Substitutions in a nanobody against a Pseudoxanthomonas protein

The target is the methylated-DNA-protein-cysteine methyltransferase related protein from an unclassified Pseudoxanthomonas.

Target sequence: MAQDLSTPESRAQAILSAIRAVPAGQVAGYGEIARRAGLPGRARLVAQVLRKYGAPDLPWYRILLSSGQIAFPEGSKGYREQSQRLRAEGVKVVKGKVIGQKAAPSVDEQIWGPG

Starting nanobody, numbered sequentially along the chain: QVQLVESGGGLVQAGGSLRLSCAASGNTFGLRVMGWYRQTPGSQRELVATIDLDDDDDAGNTNYVDSVKGRFTISGDNAKNTVYLQMSSLKPEDTAVYYCNLKLLGLFGFPDLNYWGQGTQVTVSS

Predicted complex (target, then binder):
Amino acid sequence: MAQDLSTPESRAQAILSAIRAVPAGQVAGYGEIARRAGLPGRARLVAQVLRKYGAPDLPWYRILLSSGQIAFPEGSKGYREQSQRLRAEGVKVVKGKVIGQKAAPSVDEQIWGPG
Amino acid sequence: QVQLVESGGGLVQAGGSLRLSCAASGNTFGLRVMGWYRQTPGSQRELVATIDLDDDDDAGNTNYVDSVKGRFTISGDNAKNTVYLQMSSLKPEDTAVYYCNLKLLGLFGFPDLNYWGQGTQVTVSS
């Protein structure tokens, strides 16, 4: 379905909807969220939307780097919070990387290359 | 761990130019504001210039301290996690240690994180 993504508000809503669609116990990369929102190549915009429009019930912690790494730097408050929330949903996190679980389905591997 | 590597400092005569570079490595994904600060002996570190590397709706936003406007230009290369400071019309009062800074803007109630380079000396002789 084609969306009207011509305004910042419409782009933000598409991104928020894509984030909310990630189920508990699953994860997705920032670039994958952007792609699902109809905005391929706009991974940084996902972060901007999370900063500007984040809400307590938004599952921001399910969003990772495409490598499976937690997006916050090791040692930060965000790193600890994201790890704790993922573990509470049964996601295995070791040294900031989600393991034993593929990133959410439909990741476009061609944008990021094989792997 | 996040690391910042500065280069390009040195000795230059008044009226001359230098180009500083700062490359960030490690886990720097996020909303990045990078910049340059400088410090002379006996003074506090002062802001020189900043650039917001991740403003998708504009070419990066820049900010300068008044004393360098029109003489210094900050620019960034998002793909290389690198910021540059082109310094022109240098004056002896520009002599300082120049420090690169990376600020990762906190998402949703988390604090901003600041990382600093070790500094590079710029000396402007008269």

Every structure and outcome here is a computed prediction, and nothing has been measured.

1. What does the charge reversal D54R do in the binder's CDR2 loop? D54 forms a salt bridge with target R44 and a backbone hydrogen bond to target Q48. The variant scores above the starting design and becomes the running best. R54 keeps the backbone bond, while binder D56 gains a hydrogen bond to the R44 backbone, which may help offset the lost bridge.

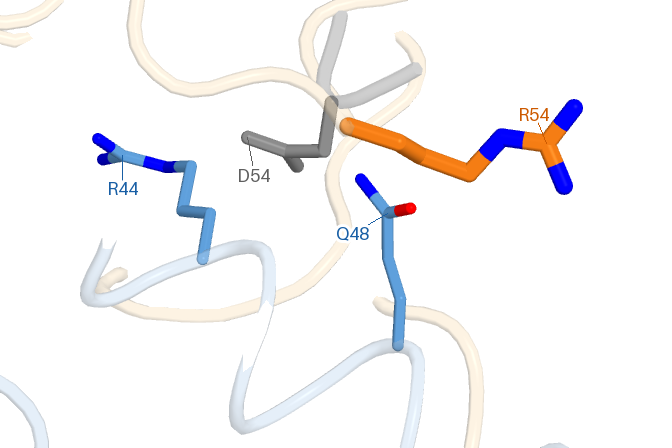
D54R beside target R44 and Q48, with the old side chain gray, the new one orange and target residues blue. Each close-up shows one of several predicted models, with close polar atoms joined by dashes; the description keeps to bonds found in a majority of the models.

2. How does L31Y fare in CDR1, where the leucine rests against target A47, Q48 and R51? It is predicted to be very damaging. No reliable binding pose emerges, so the cause is uncertain, but tyrosine may be too bulky for this helix surface.

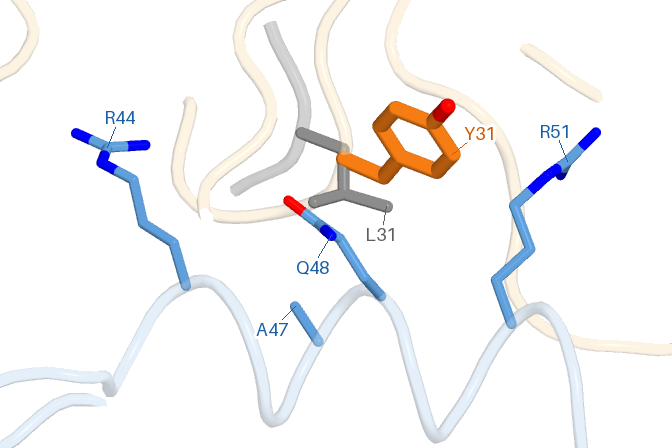
L31Y with target R44, A47, Q48 and R51.

3. What happens with F110R in CDR3? The phenylalanine lies among target W60, F72, K77, G78 and E81. This trial scores far below the running best, and the complex cannot be modelled with confidence. A charged side chain probably substitutes poorly for a ring beside two aromatic residues.

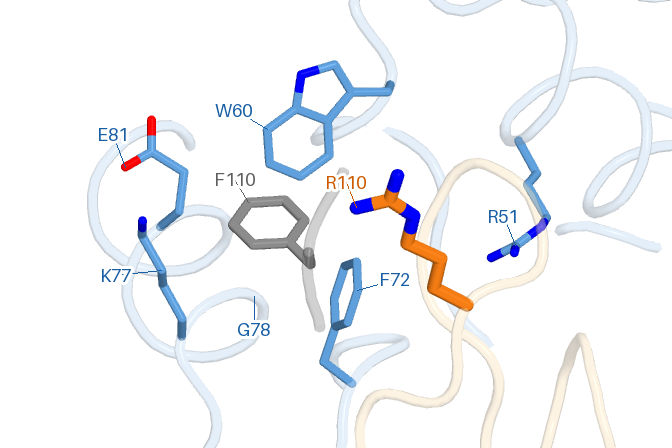
F110R with target W60, F72, K77, G78 and E81.

4. What comes of pairing F29M/L31F? Binder F29 touches target Y30, A43 and L65, while L31 meets target A47, Q48 and R51. The pair is predicted to be damaging. M29 only grazes L65, F31 keeps just A47, and the binder shifts, losing its D56 salt bridge to target R42. Poorer CDR1 packing is a plausible cause, though neither substitution can be blamed alone.

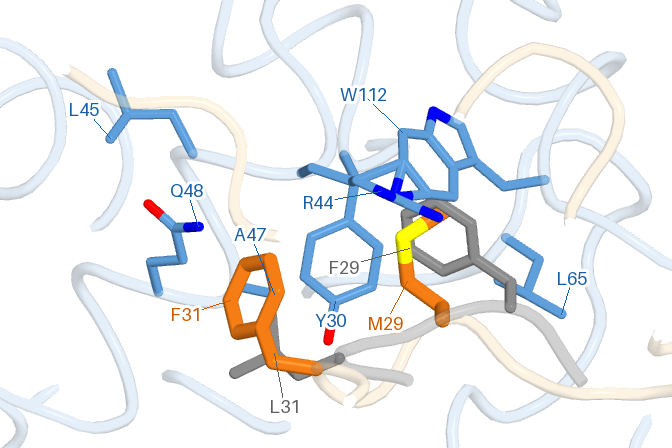
F29M/L31F with target Y30, A47, Q48 and L65.

5. How does the binder respond to D112R, at an aspartate that forms a salt bridge with target R51? The result falls far below the running best, with no dependable pose. The likely reason is that attraction to R51 turns into repulsion.

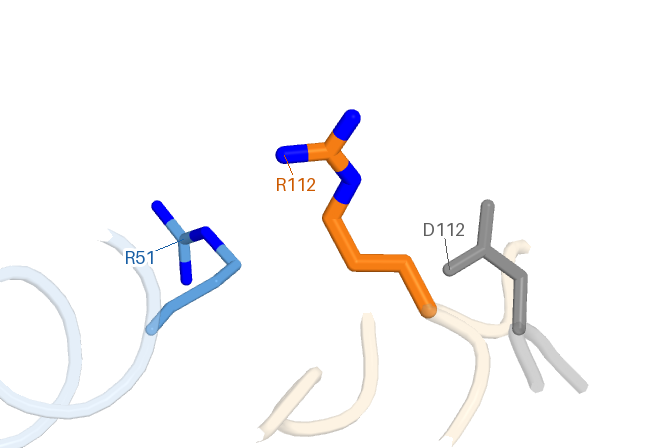
D112R with target R51.

6. What is the effect of F108R, where the ring leans on target L50 and W60? It scores below the running best. R108 touches target G54 and W60 and bonds backbone to backbone with L50. CDR2 contacts also rearrange, and the loss of hydrogen bonds to target Q48 and R44 may outweigh the gains.

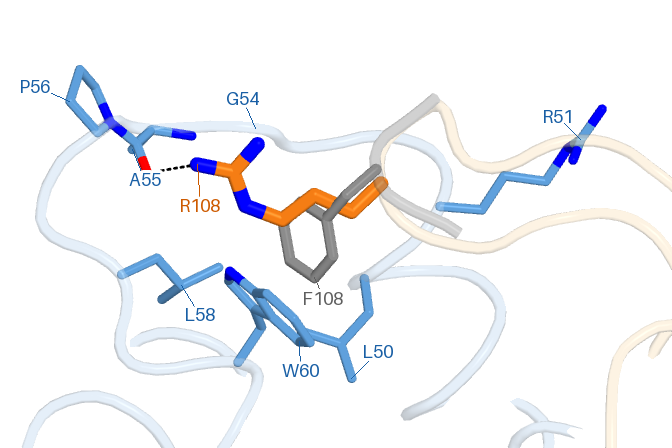
F108R with target L50, G54 and W60.

7. What about F108V/G109F? Binder F108 contacts target L50 and W60, whereas G109 has no steady partner. The pair is predicted to be advantageous, and both substitutions are carried forward. V108 bonds to the L50 backbone and sits against target L50, G54 and W60, while F109 covers target A55, P56 and W60. Spreading nonpolar contact across both positions may help, though their separate contributions are unknown.

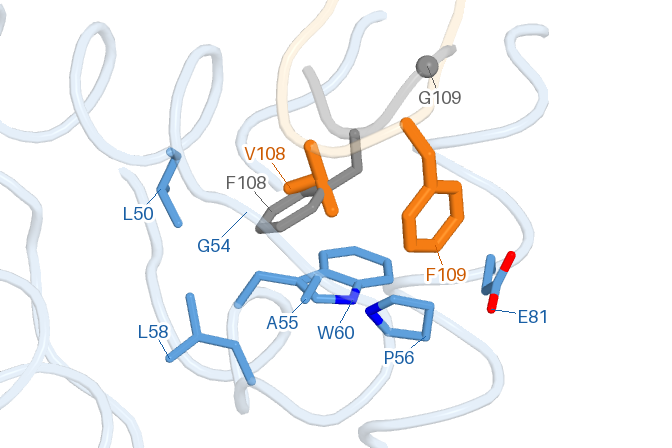
F108V/G109F with target L50, G54, A55, P56 and W60.

8. What follows when D56G removes a CDR2 side chain? The aspartate forms a salt bridge with target R42 and hydrogen bonds to the backbone of target R44 and L45. The substitution is predicted to be damaging. G56 hardly reaches R44, and binder R54 loses its bond to target Q48. A carboxylate suits the exposed backbone amides at the start of a helix, a role glycine presumably leaves unfilled.

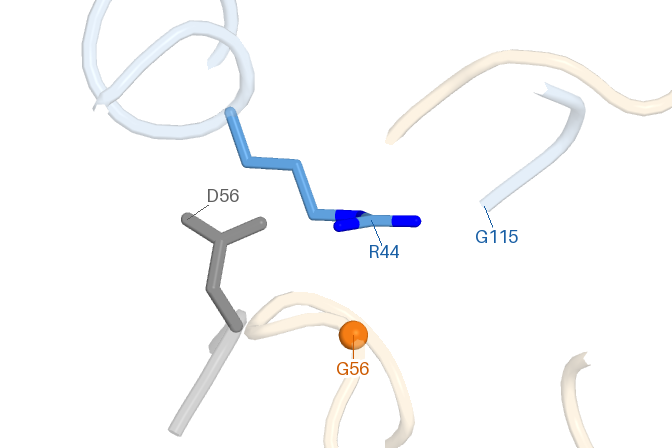
D56G near target R44, with the old binder laid onto the new pose.

9. What does G30L do at a glycine that only brushes target R44? It scores above the running best and is kept. L30 nestles among target Y30, R44, A47 and L65, and its backbone hydrogen bonds to R44. Filling this space seems to be worth more than the contacts that binder N27 and F29 give up.

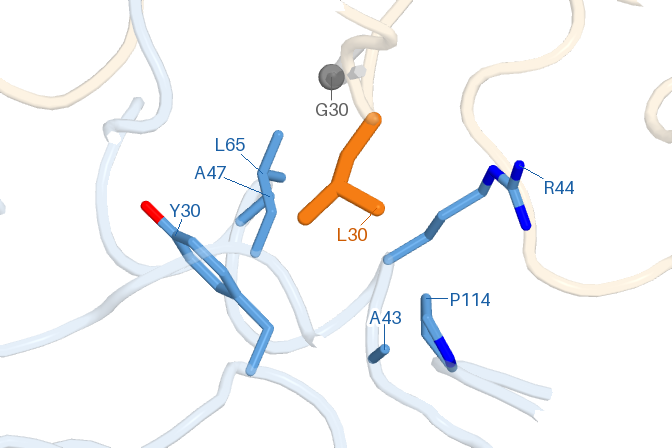
G30L with target Y30, R44, A47 and L65.

10. Does M34Y matter, at a position with no steady target contact? It is predicted to be advantageous and joins the running best. Y34 has no steady contact either. Binder F29 gains packing against target L65, and binder D55 a backbone hydrogen bond to target R44, so the effect may be indirect, but the contacts do not establish how.

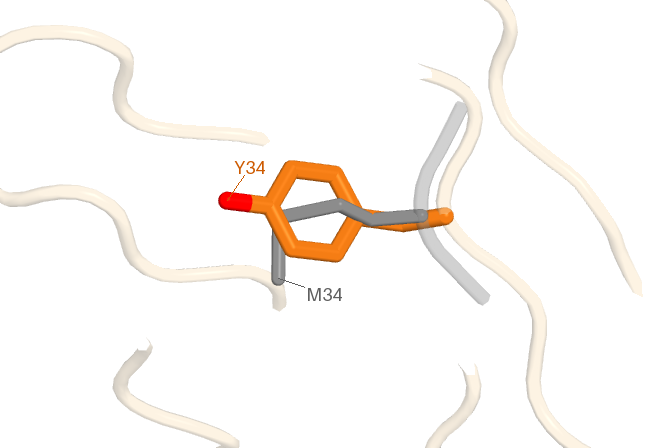
M34Y, with no target residue close enough to draw.

11. How does L31S compare with the leucine that lies against target A47, Q48 and R51? The variant scores far below the running best. S31 merely skims A47 and Q48, and binder F29 loses contact with target F72 and P73. Together with the tyrosine and phenylalanine trials, this suggests a site suited to a medium-sized aliphatic side chain.

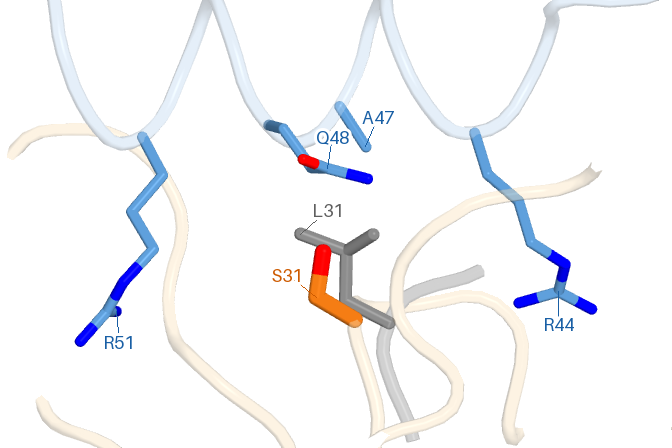
L31S with target R44, A47, Q48 and R51.

12. What does F110S change, given the ring's contacts with target W60, F72, K77, G78 and E81? Serine is predicted to be damaging. Of those partners it retains only F72, probably because it is too small to span the site.

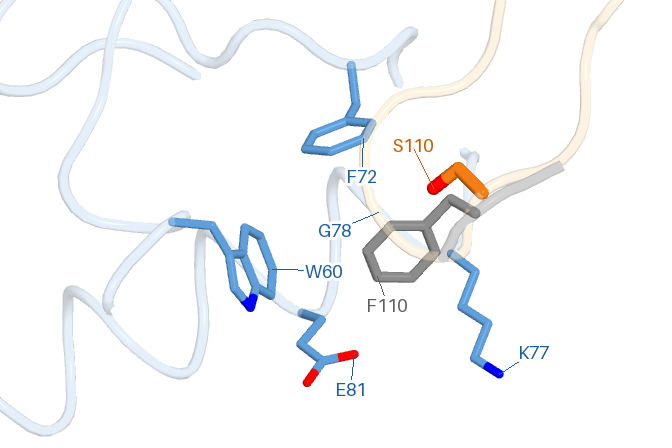
F110S with target W60, F72, K77, G78 and E81.

13. Where does D55E/D56Y leave the design? Binder D55 hydrogen bonds to target R44 and Q48, while D56 pairs with target R42 and bonds to the backbone of target A43, R44 and L45. This trial scores far below the running best. E55 scarcely meets R44, and Y56 has no steady contact. Losing the polar network is the likely cause, with each substitution's share unresolved.

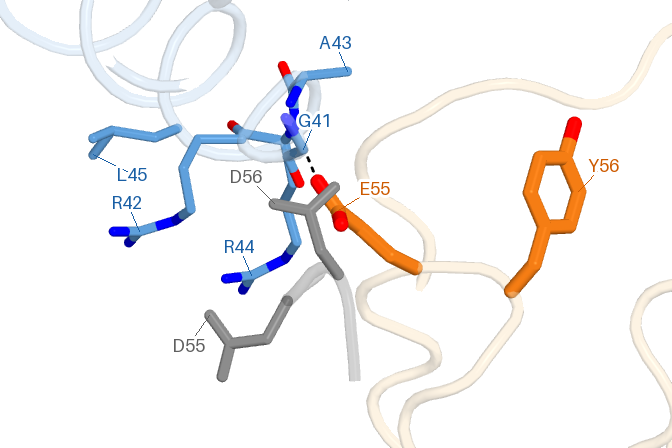
D55E/D56Y near target R42, A43, R44 and L45, with the old binder laid onto the new pose.

14. How does L105Q/F110Y perform? Binder L105 rests on target R51, and F110 occupies the site around target W60 and F72. The combination is predicted to be very damaging. Yet Q105 still touches R51, and Y110 keeps most of the ring's packing and hydrogen bonds to target E81. Binder R54 loses contact with target Q48, but the contacts do not readily explain so large a drop.

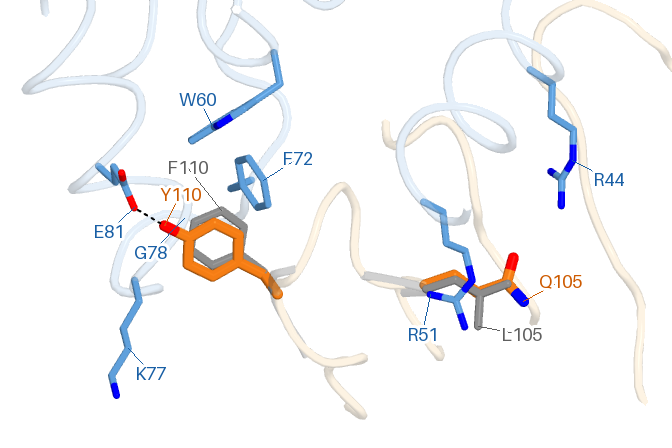
L105Q/F110Y with target R51, W60, F72 and E81.

15. What happens when T28S trims a threonine that lightly touches target L65? It is predicted to be tolerated, scoring about level with the running best, and is not carried forward. S28 makes the same faint contact, suggesting that the methyl group contributes little.

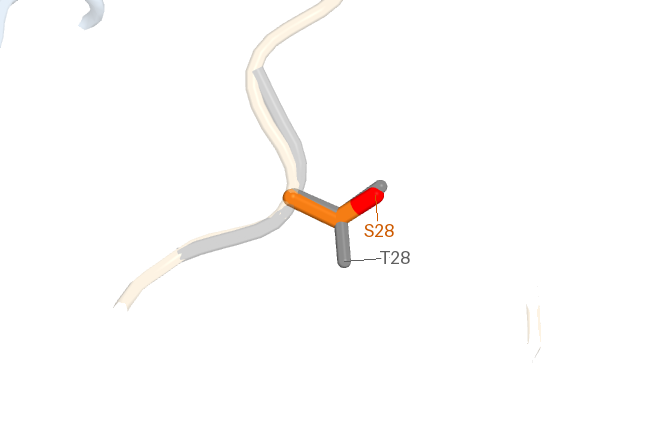
T28S, with no target residue close enough to draw.

16. What results from L107E/F110Q? Binder L107 contacts target A47 and F72, and F110 reaches target W60, F72, K77, G78 and E81. The pair scores below the running best. E107 hydrogen bonds to target Y30, and Q110 to E81 and the G78 backbone, but position 110 loses W60 and K77. The new bonds may not repay the lost ring packing and the cost of burying polar groups.

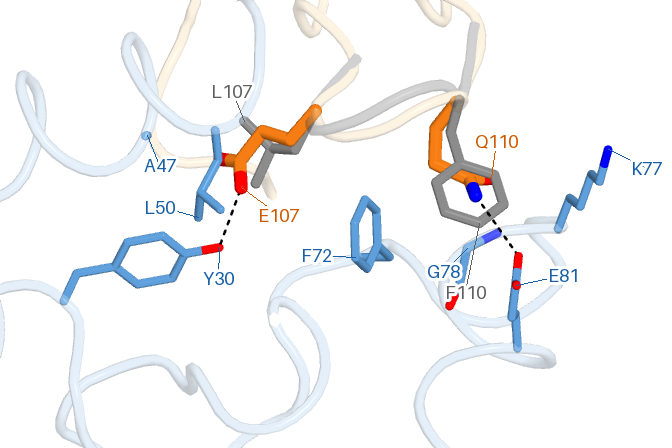
L107E/F110Q with target Y30, A47, F72, G78 and E81.

The best design overall carries G30L/M34Y/D54R/F108V/G109F. It scores far above the starting nanobody, and its interface is predicted with confidence.

Final sequence: QVQLVESGGGLVQAGGSLRLSCAASGNTFLLRVYGWYRQTPGSQRELVATIDLRDDDDAGNTNYVDSVKGRFTISGDNAKNTVYLQMSSLKPEDTAVYYCNLKLLGLVFFPDLNYWGQGTQVTVSS

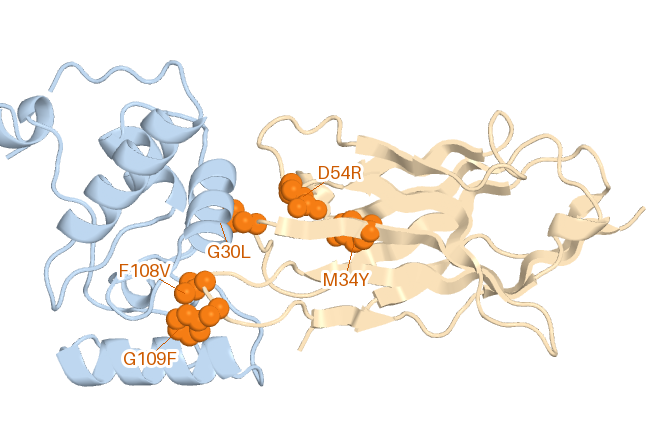
The final complex, with the target pale blue, the binder pale orange and side chains that differ from the start as orange spheres.

In CDR1, the predictions favor nonpolar side chains that fit closely: leucine at 30 against target Y30, A47 and L65, and leucine at 31 against the helix bearing Q48 and R51, with binder F29 packing alongside. Tyrosine at 34 is favored too, apparently indirectly.

In CDR2, they favor aspartate at 56, meeting target R42 and the backbone from A43 to L45, with binder D55 adding hydrogen bonds. Arginine is preferred to aspartate at 54 even though it gives up a salt bridge, so charge matching alone is an incomplete guide.

In CDR3, they favor a hydrophobic stretch of L107, V108, F109 and F110 over target P56, W60 and F72, with the clearest evidence for phenylalanine at 110. Binder D112 supplies a negative partner for target R51. The changes to avoid, on these predictions, are aromatic or very small residues at 31, loss of the aspartate at 56, arginine at 108, 110 or 112, and trading CDR3's nonpolar side chains for polar ones, even when new hydrogen bonds appear.